Scientist: What is the target, and which part of it does the binder meet?

Colleague: It is the Trp operon repressor homolog, a relative of the bacterial protein that switches off tryptophan synthesis genes when tryptophan is plentiful. The site is mostly helical, with one loop residue, and is rich in arginine, lysine and polar side chains. The binder is a small helical protein. The poses and the rankings alike are computed; nobody has measured them.

Scientist: These are the sequences, each numbered from its first residue.

Target: MSTTPETADFTEWQQVVDLLRQAALEQKDDVMLKLLLTPDEREALLARVNILHELMNGQRSQRKISELLGVGVATITRGSNELKHQSDDTKEWLASLLKKQQQ
Starting binder: SLRRRLRRRNKRLIAEADRRLKAREAAGKDPAINQSIDKTLNELYNLAYEYFGDGEGEGEDDDDGDISDAELLRAAAIFDKLMNIVDKLLNQ

This is the structural model for those sequences.
Amino acid sequence: MSTTPETADFTEWQQVVDLLRQAALEQKDDVMLKLLLTPDEREALLARVNILHELMNGQRSQRKISELLGVGVATITRGSNELKHQSDDTKEWLASLLKKQQQ
Amino acid sequence: SLRRRLRRRNKRLIAEADRRLKAREAAGKDPAINQSIDKTLNELYNLAYEYFGDGEGEGEDDDDGDISDAELLRAAAIFDKLMNIVDKLLNQ
């Protein structure tokens, strides 16, 4: 047994990302997300996907997205700024991904 | 701090403008004017976040050493000009 001071075994965000990637490769992404997130957090995640979709679409103002989704404008502004800082390649990938899900 | 004071003031001004726009929409006032207000508010949201933050990041508003007080005051002046436009439109 280690004699070092006790710390959490998982201490970096990338470790969480790696776990999710492995879970998805094993077809366990749904299970992993349900284990990691509460129902409220899953609802918030769904809202964030809709926010990203609306921001990528570009048809509605932040205020109108707020009214449509029932979320605070501050949350949408933060998402808009995070998206703005992404590379063009990442934005193109995201737009393609979200379009594919919209049959 | 100057950044924190400006953020709080600007959030208050935006919230007031949003309330007044909702009242205009409920009253059925000129939709073209409402659309102009909405577009300008969208610019104000982005400007406010970029220079003043939303206050929800860890110490971000206290440790942003890359934005000088002079830059904050210039951004605040632009914010005030846009808010004056919004106010005039809201009064129509």
């Amino acid at each position: 047994m280690s004699t070092t001071p006790e710390t959490a075994d998982f201490t970096e965000w990338q470790q969480v990302v790696d776990l999710l990637r492995q879970a998805a490769l094993e077809q366990k992404d749904d299970v992993m997300l349900k284990l990691l997130l509460t129902p409220d957090e899953r609802e918030a995640l769904l809202a964030r996907v809709n926010i990203l979709h609306e921001l990528m679409n570009g048809q509605r103002s932040q205020r109108k997205i707020s009214e449509l989704l029932g979320v605070g404008v501050a949350t949408i502004t933060r998402g808009s700024n995070e998206l703005k800082h992404q590379s063009d390649d990442t934005k193109e990938w995201l737009a393609s991904l979200l379009k594919k899900q919209q049959q | 701090s100057l950044r924190r004071r400006l953020r709080r003031r600007n959030k208050r001004l935006i919230a007031e403008a949003d309330r007044r726009l909702k009242a205009r929409e409920a009253a059925g006032k000129d939709p073209a004017i409402n659309q102009s207000i909405d577009k300008t508010l969208n610019e104000l949201y982005n400007l406010a976040y970029e220079y003043f933050g939303d206050g929800e990041g860890e110490g971000e508003d206290d440790d942003d050493g890359d934005i000088s007080d002079a830059e904050l005051l210039r951004a605040a002046a632009i914010f005030d000009k846009l808010m004056n436009i919004v106010d005039k439109l809201l009064n129509q």

Scientist: Which contacts does the starting binder make?

Colleague: On the target, the site includes S61 in a loop, then Q62, R63, K64, E67, V73, T77, R78, S80, N81 and K84 in helices. From the binder's helix 1, D18 and E25 form salt bridges with R63, E25 also reaches K64, and L21 packs on R63. From helix 2, D38 pairs with S61 and R63, N42 and N46 hydrogen-bond at Q62, Y45 covers Q62 and V73, and Y49 lies on T77, R78 and N81. In the loop that follows, D54 forms a salt bridge with R78.

Scientist: The first candidate carries two substitutions, K22→L in helix 1 and D54→N in the loop. K22 only grazes the target's R63, while D54 holds R78 by charge. How does it fare?

Colleague: It ranks far worse, so the starting binder remains the best design so far. The model no longer settles on a reliable pose, and no new contacts can be read. One likely factor is that asparagine has no charge to offer R78, but the two substitutions can't be separated.

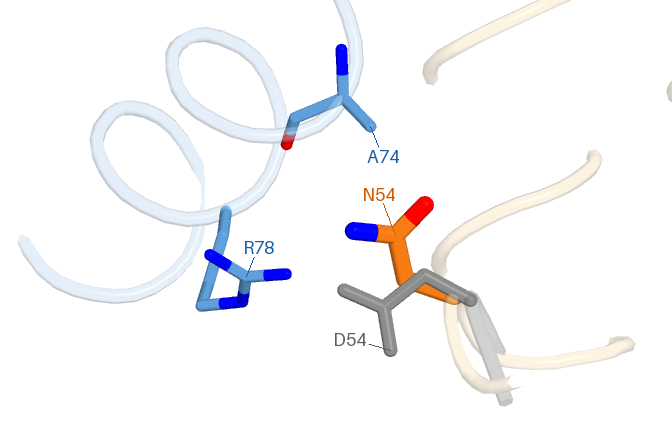
Close-up of D54→N laid onto the earlier design's pose, near target residues A74 and R78, with the old side chain gray, the new one orange and the target blue. Dashes in these pictures mark polar contacts in a single prediction; the text follows the consensus of the predictions, so the two can differ.

Scientist: Now L41→A and N46→Y, both in helix 2. L41 has no steady contact with the target, and N46 hydrogen-bonds to Q62.

Colleague: This candidate is predicted to bind worse, and it isn't kept. Its placement is too uncertain to give contacts. Tyrosine is much bulkier than asparagine, so it may not fit where N46 meets Q62, though the loss of L41 could also contribute.

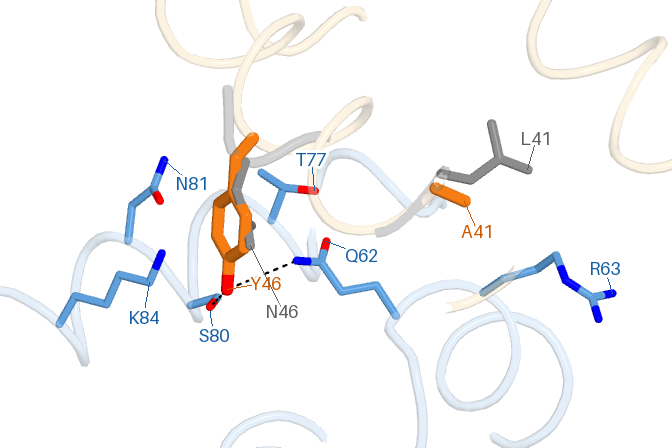
Close-up of L41→A and N46→Y, with target residues Q62, R63, T77, S80, N81 and K84.

Scientist: The next candidate has a single substitution, N42→D in helix 2. N42 packs on Q62 and hydrogen-bonds to that residue's backbone. Does a negative charge help or hurt there?

Colleague: It comes out ahead in the prediction and becomes the best design so far. D42 keeps both contacts with Q62 and also packs on S61, as does its neighbor D38. The new charge probably suits a surface with R63 and K64 nearby, though no direct salt bridge from D42 appears.

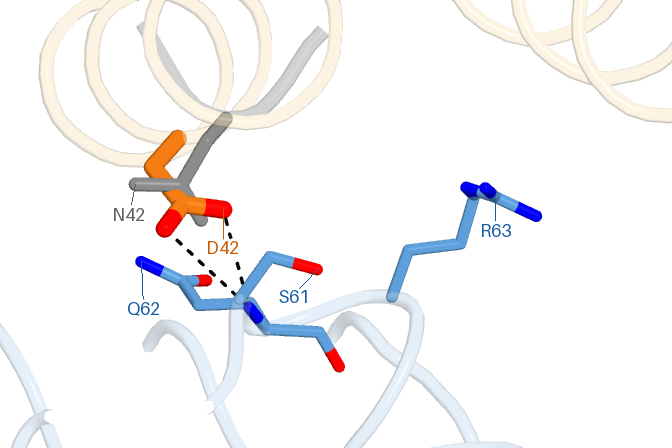
Close-up of N42→D, with target residues S61, Q62 and R63.

Scientist: Four substitutions arrive together on that design: D18→E and K22→D in helix 1, E56→D in the loop, and K88→N in helix 3. D18 and K22 each make only slight contact with R63, E56 lightly touches R78, and K88 has no steady contact.

Colleague: The set ranks better, and all four are carried forward. D22 now forms a salt bridge with R63, where a lysine had placed like charge against an arginine. E18 still makes only light contact, D56 and N88 have no steady one, and the binder's Y45 now packs on R63. The charge swap at 22 is the most visible change, but the gain belongs to the group.

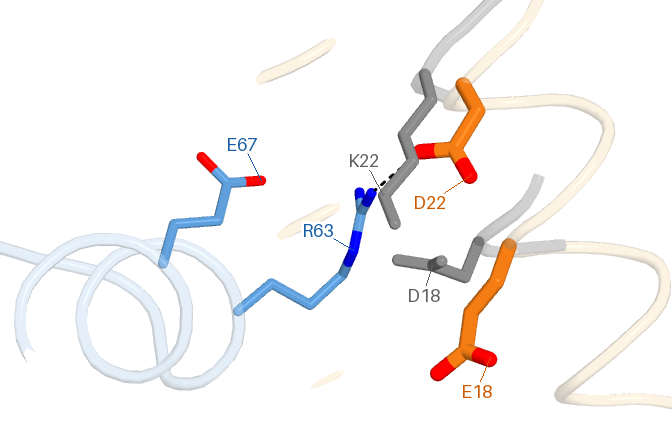
Close-up of D18→E and K22→D, with target residues R63 and E67.

Scientist: Back in helix 2, L41→W comes with N46→L. L41 sits at the edge of R63, and N46 hydrogen-bonds to both Q62 and S80.

Colleague: That pair is predicted to bind far worse, and the best design so far stands. W41 does pack on R63, and L46 packs on S80 and N81, but the hydrogen bonds from position 46 are gone. Leucine can't replace them, which may outweigh the added packing.

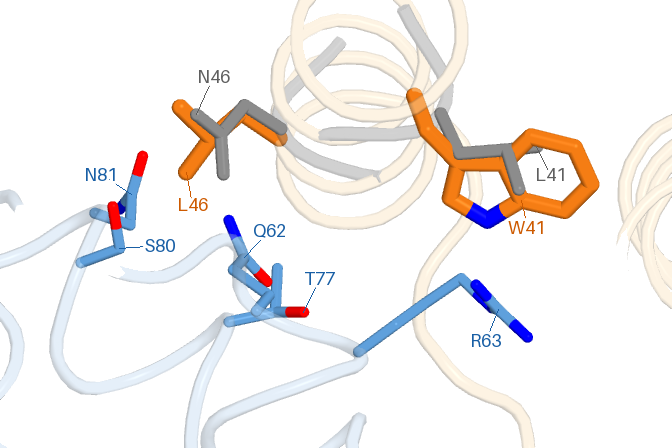
Close-up of L41→W and N46→L, with target residues Q62, R63, T77, S80 and N81.

Scientist: Another candidate changes D38→Y and N46→R. D38 packs on S61 and pairs with R63; N46 has the same bonds to Q62 and S80.

Colleague: It falls far behind in the prediction and is dropped. No dependable pose emerges. A plausible reason is charge: the candidate loses an acid that faces R63 and adds an arginine to a site already rich in positive residues. Which substitution matters more is unknown.

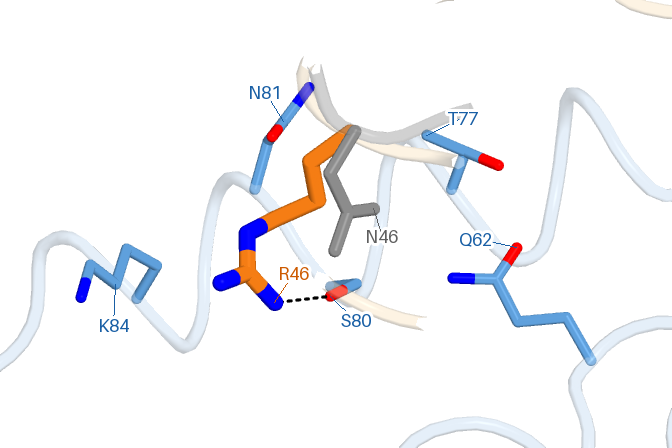
Close-up of N46→R, with target residues Q62, T77, S80, N81 and K84.

Scientist: Then D38→E, which keeps the charge, together with N46→F. The contacts being replaced are the same as before.

Colleague: Again it ranks far worse, and nothing is carried forward. E38 hydrogen-bonds to S61 and packs on S61 and K64, but its salt bridge is now with K64 instead of R63. F46 packs on N81 and K84 without the hydrogen bonds to Q62 and S80, and the binder's E50 loses its salt bridge with K84. The nonpolar ring is probably a poor substitute among these polar residues, although the longer acid may also matter.

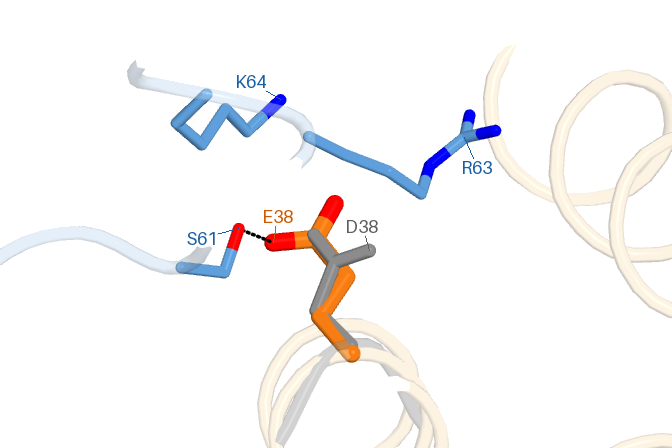
Close-up of D38→E, with target residues S61, R63 and K64.

Scientist: L41→E and Y49→L come next. L41 makes marginal contact with R63, while Y49 packs on T77, R78 and N81.

Colleague: The candidate ranks level with the best design so far, which stays in place. E41 is still marginal, and L49 keeps T77 and R78 but not N81. Elsewhere, E18 now packs on R63, and K39 packs on S61 and hydrogen-bonds to the backbone of G58, while Y45 loses R63 and E50 loses K84. These gains and losses may roughly cancel.

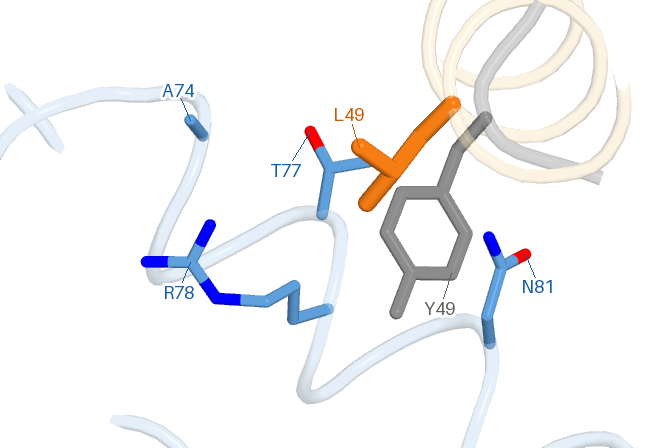
Close-up of Y49→L, with target residues A74, T77, R78 and N81.

Scientist: What about L41→N with D42→E? D42 packs on S61 and Q62 and hydrogen-bonds to the backbone of Q62; L41 is still at the margin of R63.

Colleague: This one is predicted to bind far more weakly, so D42 and L41 stay. The model can't place the complex with confidence. Glutamate has the same charge as aspartate but is longer, so size may be the trouble at 42, unless the change at 41 is responsible.

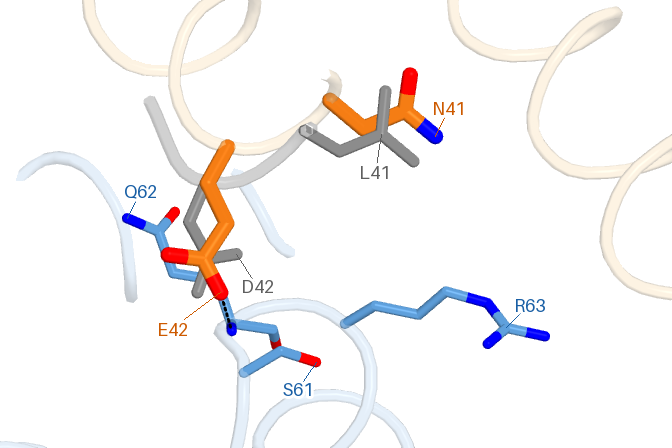
Close-up of L41→N and D42→E, with target residues S61, Q62 and R63.

Scientist: The same exchange of acids can be asked of the loop, with D54→E alone. D54 has its salt bridge with R78.

Colleague: There is no real difference in rank, and D54 is retained. E54 makes the same salt bridge with R78. The likely reading is that this spot needs the negative charge and tolerates the extra length.

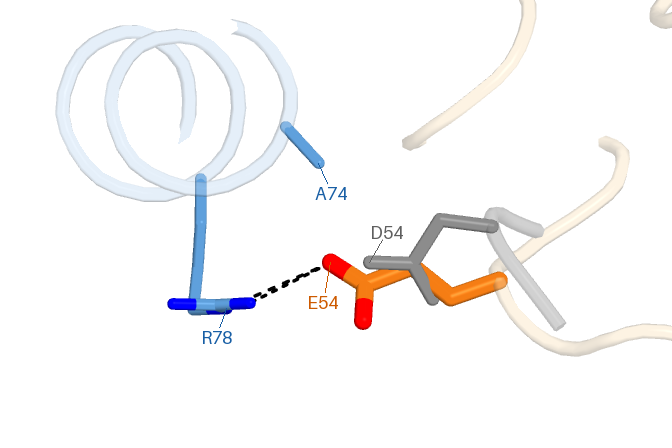
Close-up of D54→E, with target residues A74 and R78.

Scientist: Now D42→I and Y49→S, on the best design so far. One replaces an acid with a greasy side chain, the other a large ring with a small hydroxyl. D42 still holds S61 and Q62, and Y49 still covers T77, R78 and N81.

Colleague: It comes out far behind in the prediction, and both residues are kept. No trustworthy pose remains. Isoleucine can't hydrogen-bond through its side chain to the backbone of Q62, and serine offers much less surface than tyrosine; either could account for the drop.

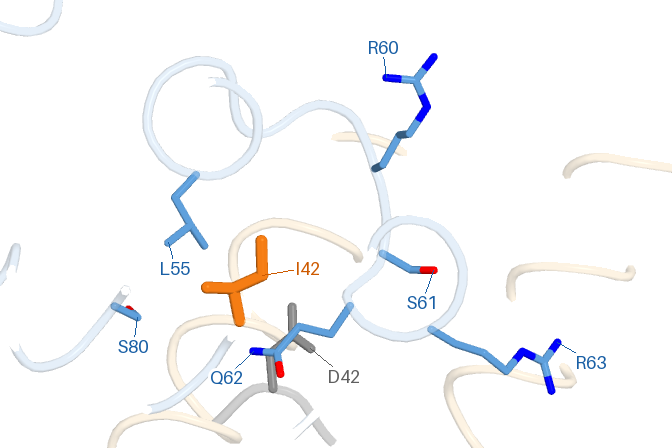
Close-up of D42→I, with target residues L55, R60, S61, Q62, R63 and S80.

Scientist: D38→N is a cleaner question, since it stands alone. D38 packs on S61 and forms a salt bridge with R63.

Colleague: The two rank about equally, so D38 stays. N38 still packs on S61, but the salt bridge is lost. Other acids on the binder, D22 and E25, also pair with R63, which may be why the loss costs so little.

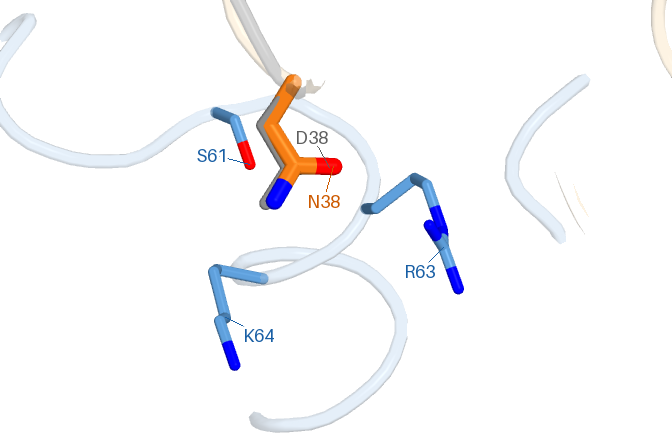
Close-up of D38→N, with target residues S61, R63 and K64.

Scientist: The next candidate makes four substitutions: L21→G and D22→E in helix 1, D38→Q and D42→Q in helix 2. L21 packs on R63, D22 and D38 form salt bridges with it, and D42 has its contacts with S61 and Q62.

Colleague: It is predicted to bind far worse, and none of the four is adopted. The predicted complex has no settled arrangement. Two negative charges and a nonpolar contact around R63 disappear at once, which plausibly adds up, but the blame can't be divided.

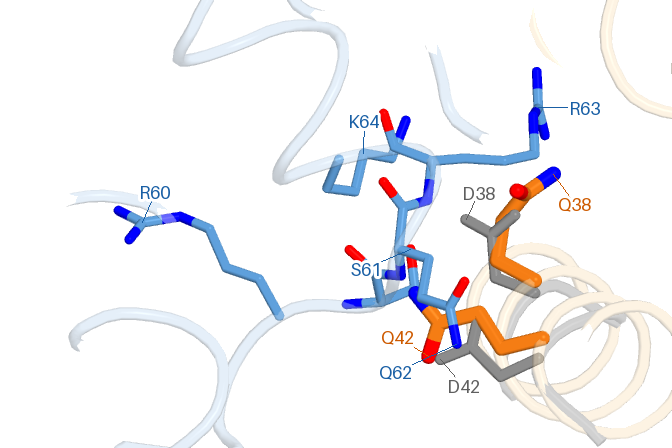
Close-up of D38→Q and D42→Q laid onto the earlier design's pose, with target residues R60, S61, Q62, R63 and K64.

Scientist: D22→Q by itself, then. D22 is the residue with the salt bridge to R63.

Colleague: The prediction hardly moves, and D22 remains. Q22 only skims R63, while D38 now packs on it. As at position 38, the remaining acids probably cover for the missing charge.

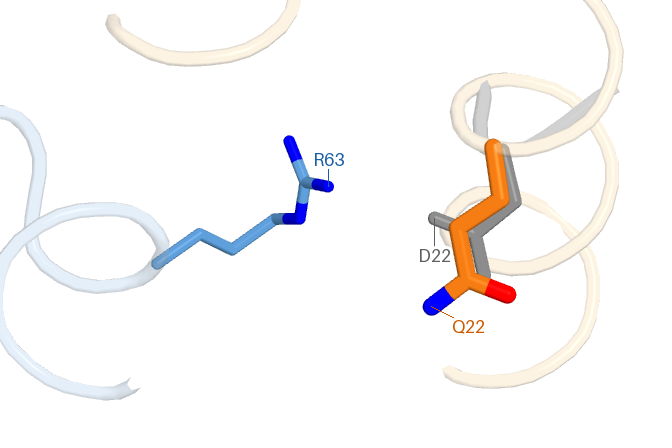
Close-up of D22→Q, with target residue R63.

Scientist: Helix 1 also gets E18→F with L21→G. E18 is in light contact with R63, and L21 packs on it.

Colleague: That candidate ranks far worse, leaving the best design so far unchanged. The pose is no longer reliable. Glycine removes the side chain that packs on R63 and tends to loosen a helix, while phenylalanine removes a negative charge; the pair can't be untangled.

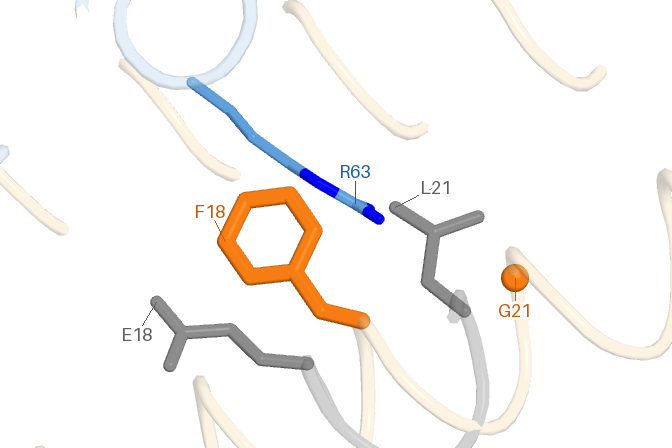
Close-up of E18→F and L21→G, with target residue R63.

Scientist: L21→I is paired with Y49→Q. L21 packs on R63, and Y49 on T77, R78 and N81.

Colleague: This pair is predicted to bind more tightly, and it becomes the best design so far. I21 still packs on R63. Q49 keeps T77 and R78 and hydrogen-bonds to N81. In addition, D38 packs on R63, and N46 packs on N81 and hydrogen-bonds to it through its own backbone. A polar side chain probably suits N81, though the isoleucine may share the credit.

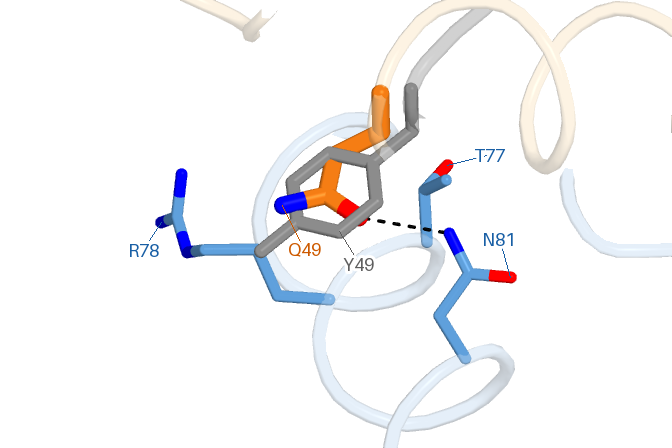
Close-up of Y49→Q, with target residues T77, R78 and N81.

Scientist: On that design, E18→D is combined with E25→K. E18 lightly touches R63, whereas E25 forms salt bridges with R63 and K64 and also sits close to the like-charged E67.

Colleague: It ranks far worse, and both glutamates stay. The model finds no firm pose. A lysine at 25 would face R63 and K64 with like charge, which probably outweighs any relief near E67. The change at 18 is small but isn't tested alone.

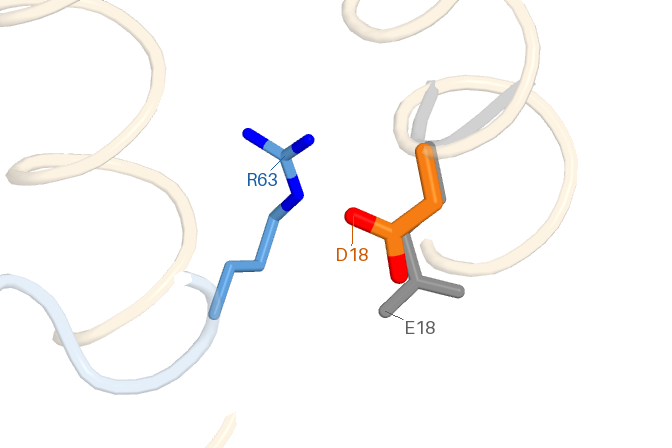
Close-up of E18→D laid onto the earlier design's pose, with target residue R63.

Scientist: D42→M is a single substitution. D42 packs on S61 and Q62 and hydrogen-bonds to the backbone of Q62.

Colleague: It falls far behind in the prediction, so D42 is kept. The pose is lost here as well, and this time no other substitution can explain it. Methionine has neither the charge nor the hydrogen-bonding ability of aspartate, and that is the likely reason.

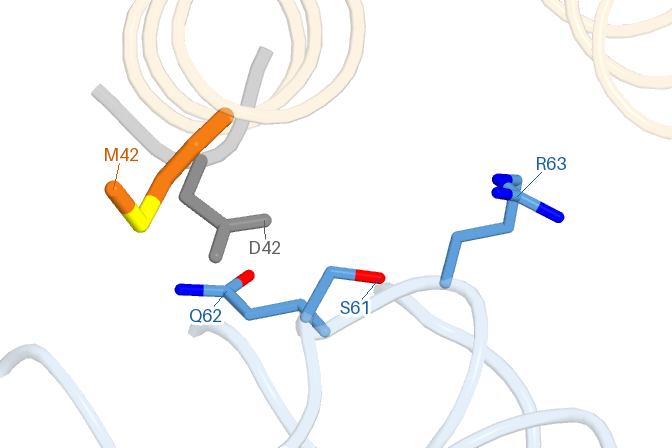
Close-up of D42→M, with target residues S61, Q62 and R63.

Scientist: And D54→E again, now on the newer background? D54 packs on R78 and forms a salt bridge with it.

Colleague: It ranks about the same, and D54 stays. E54 keeps both the packing and the salt bridge, consistent with either acid serving at this position.

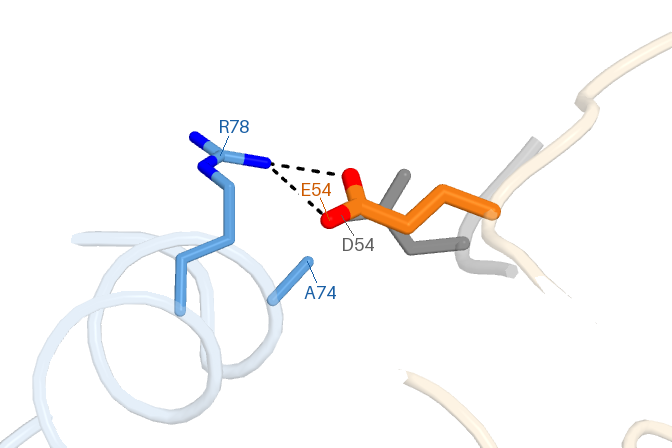
Close-up of D54→E on the newer background, with target residues A74 and R78.

Scientist: Which design finishes as the best?

Colleague: The one that gained L21→I and Y49→Q. It also carries D18→E, K22→D, N42→D, E56→D and K88→N, and it ranks far better than the starting binder.

Final binder: SLRRRLRRRNKRLIAEAERRIDAREAAGKDPAINQSIDKTLDELYNLAQEYFGDGDGEGEDDDDGDISDAELLRAAAIFDKLMNIVDNLLNQ

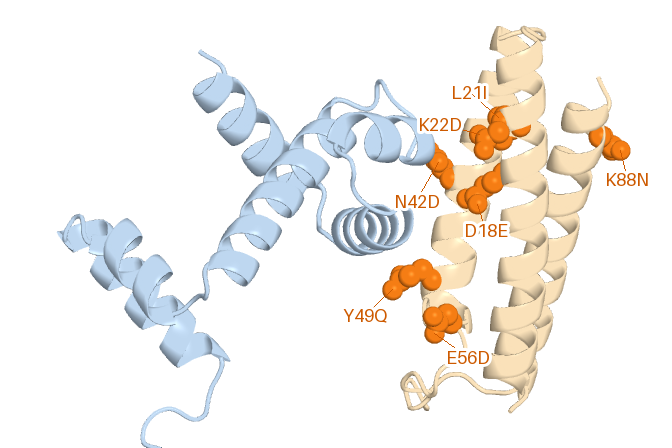
The whole final complex, with the target pale blue, the binder pale orange, and the side chains that differ from the start shown as orange spheres.

Scientist: So what does this target want from a binder?

Colleague: The predictions favor acids facing its basic residues. R63 is the hub, met by D22, E25 and D38, with I21 packing on it. Single losses of charge at 22 or 38 are tolerated, so the acids seem to share the work. Position 25 favors glutamate; lysine there fails, though only alongside another substitution. Position 54 favors either acid, to hold R78.

Position 42 is the most demanding. Aspartate improves on asparagine there, and methionine alone is enough to lose the pose. Isoleucine, glutamate and glutamine fail there too, but in company.

At 46, the predictions favor keeping asparagine, which bonds to Q62 and S80. Tyrosine, leucine, arginine and phenylalanine all fall behind, each with a second substitution present. At 49, glutamine looks best for T77, R78 and N81, with the same caution about its partner. Position 21 favors leucine or isoleucine, and both candidates with glycine there do badly.

What to avoid, then, is positive charge facing R63 and K64, and greasy or bulky side chains where 42 and 46 make their hydrogen bonds.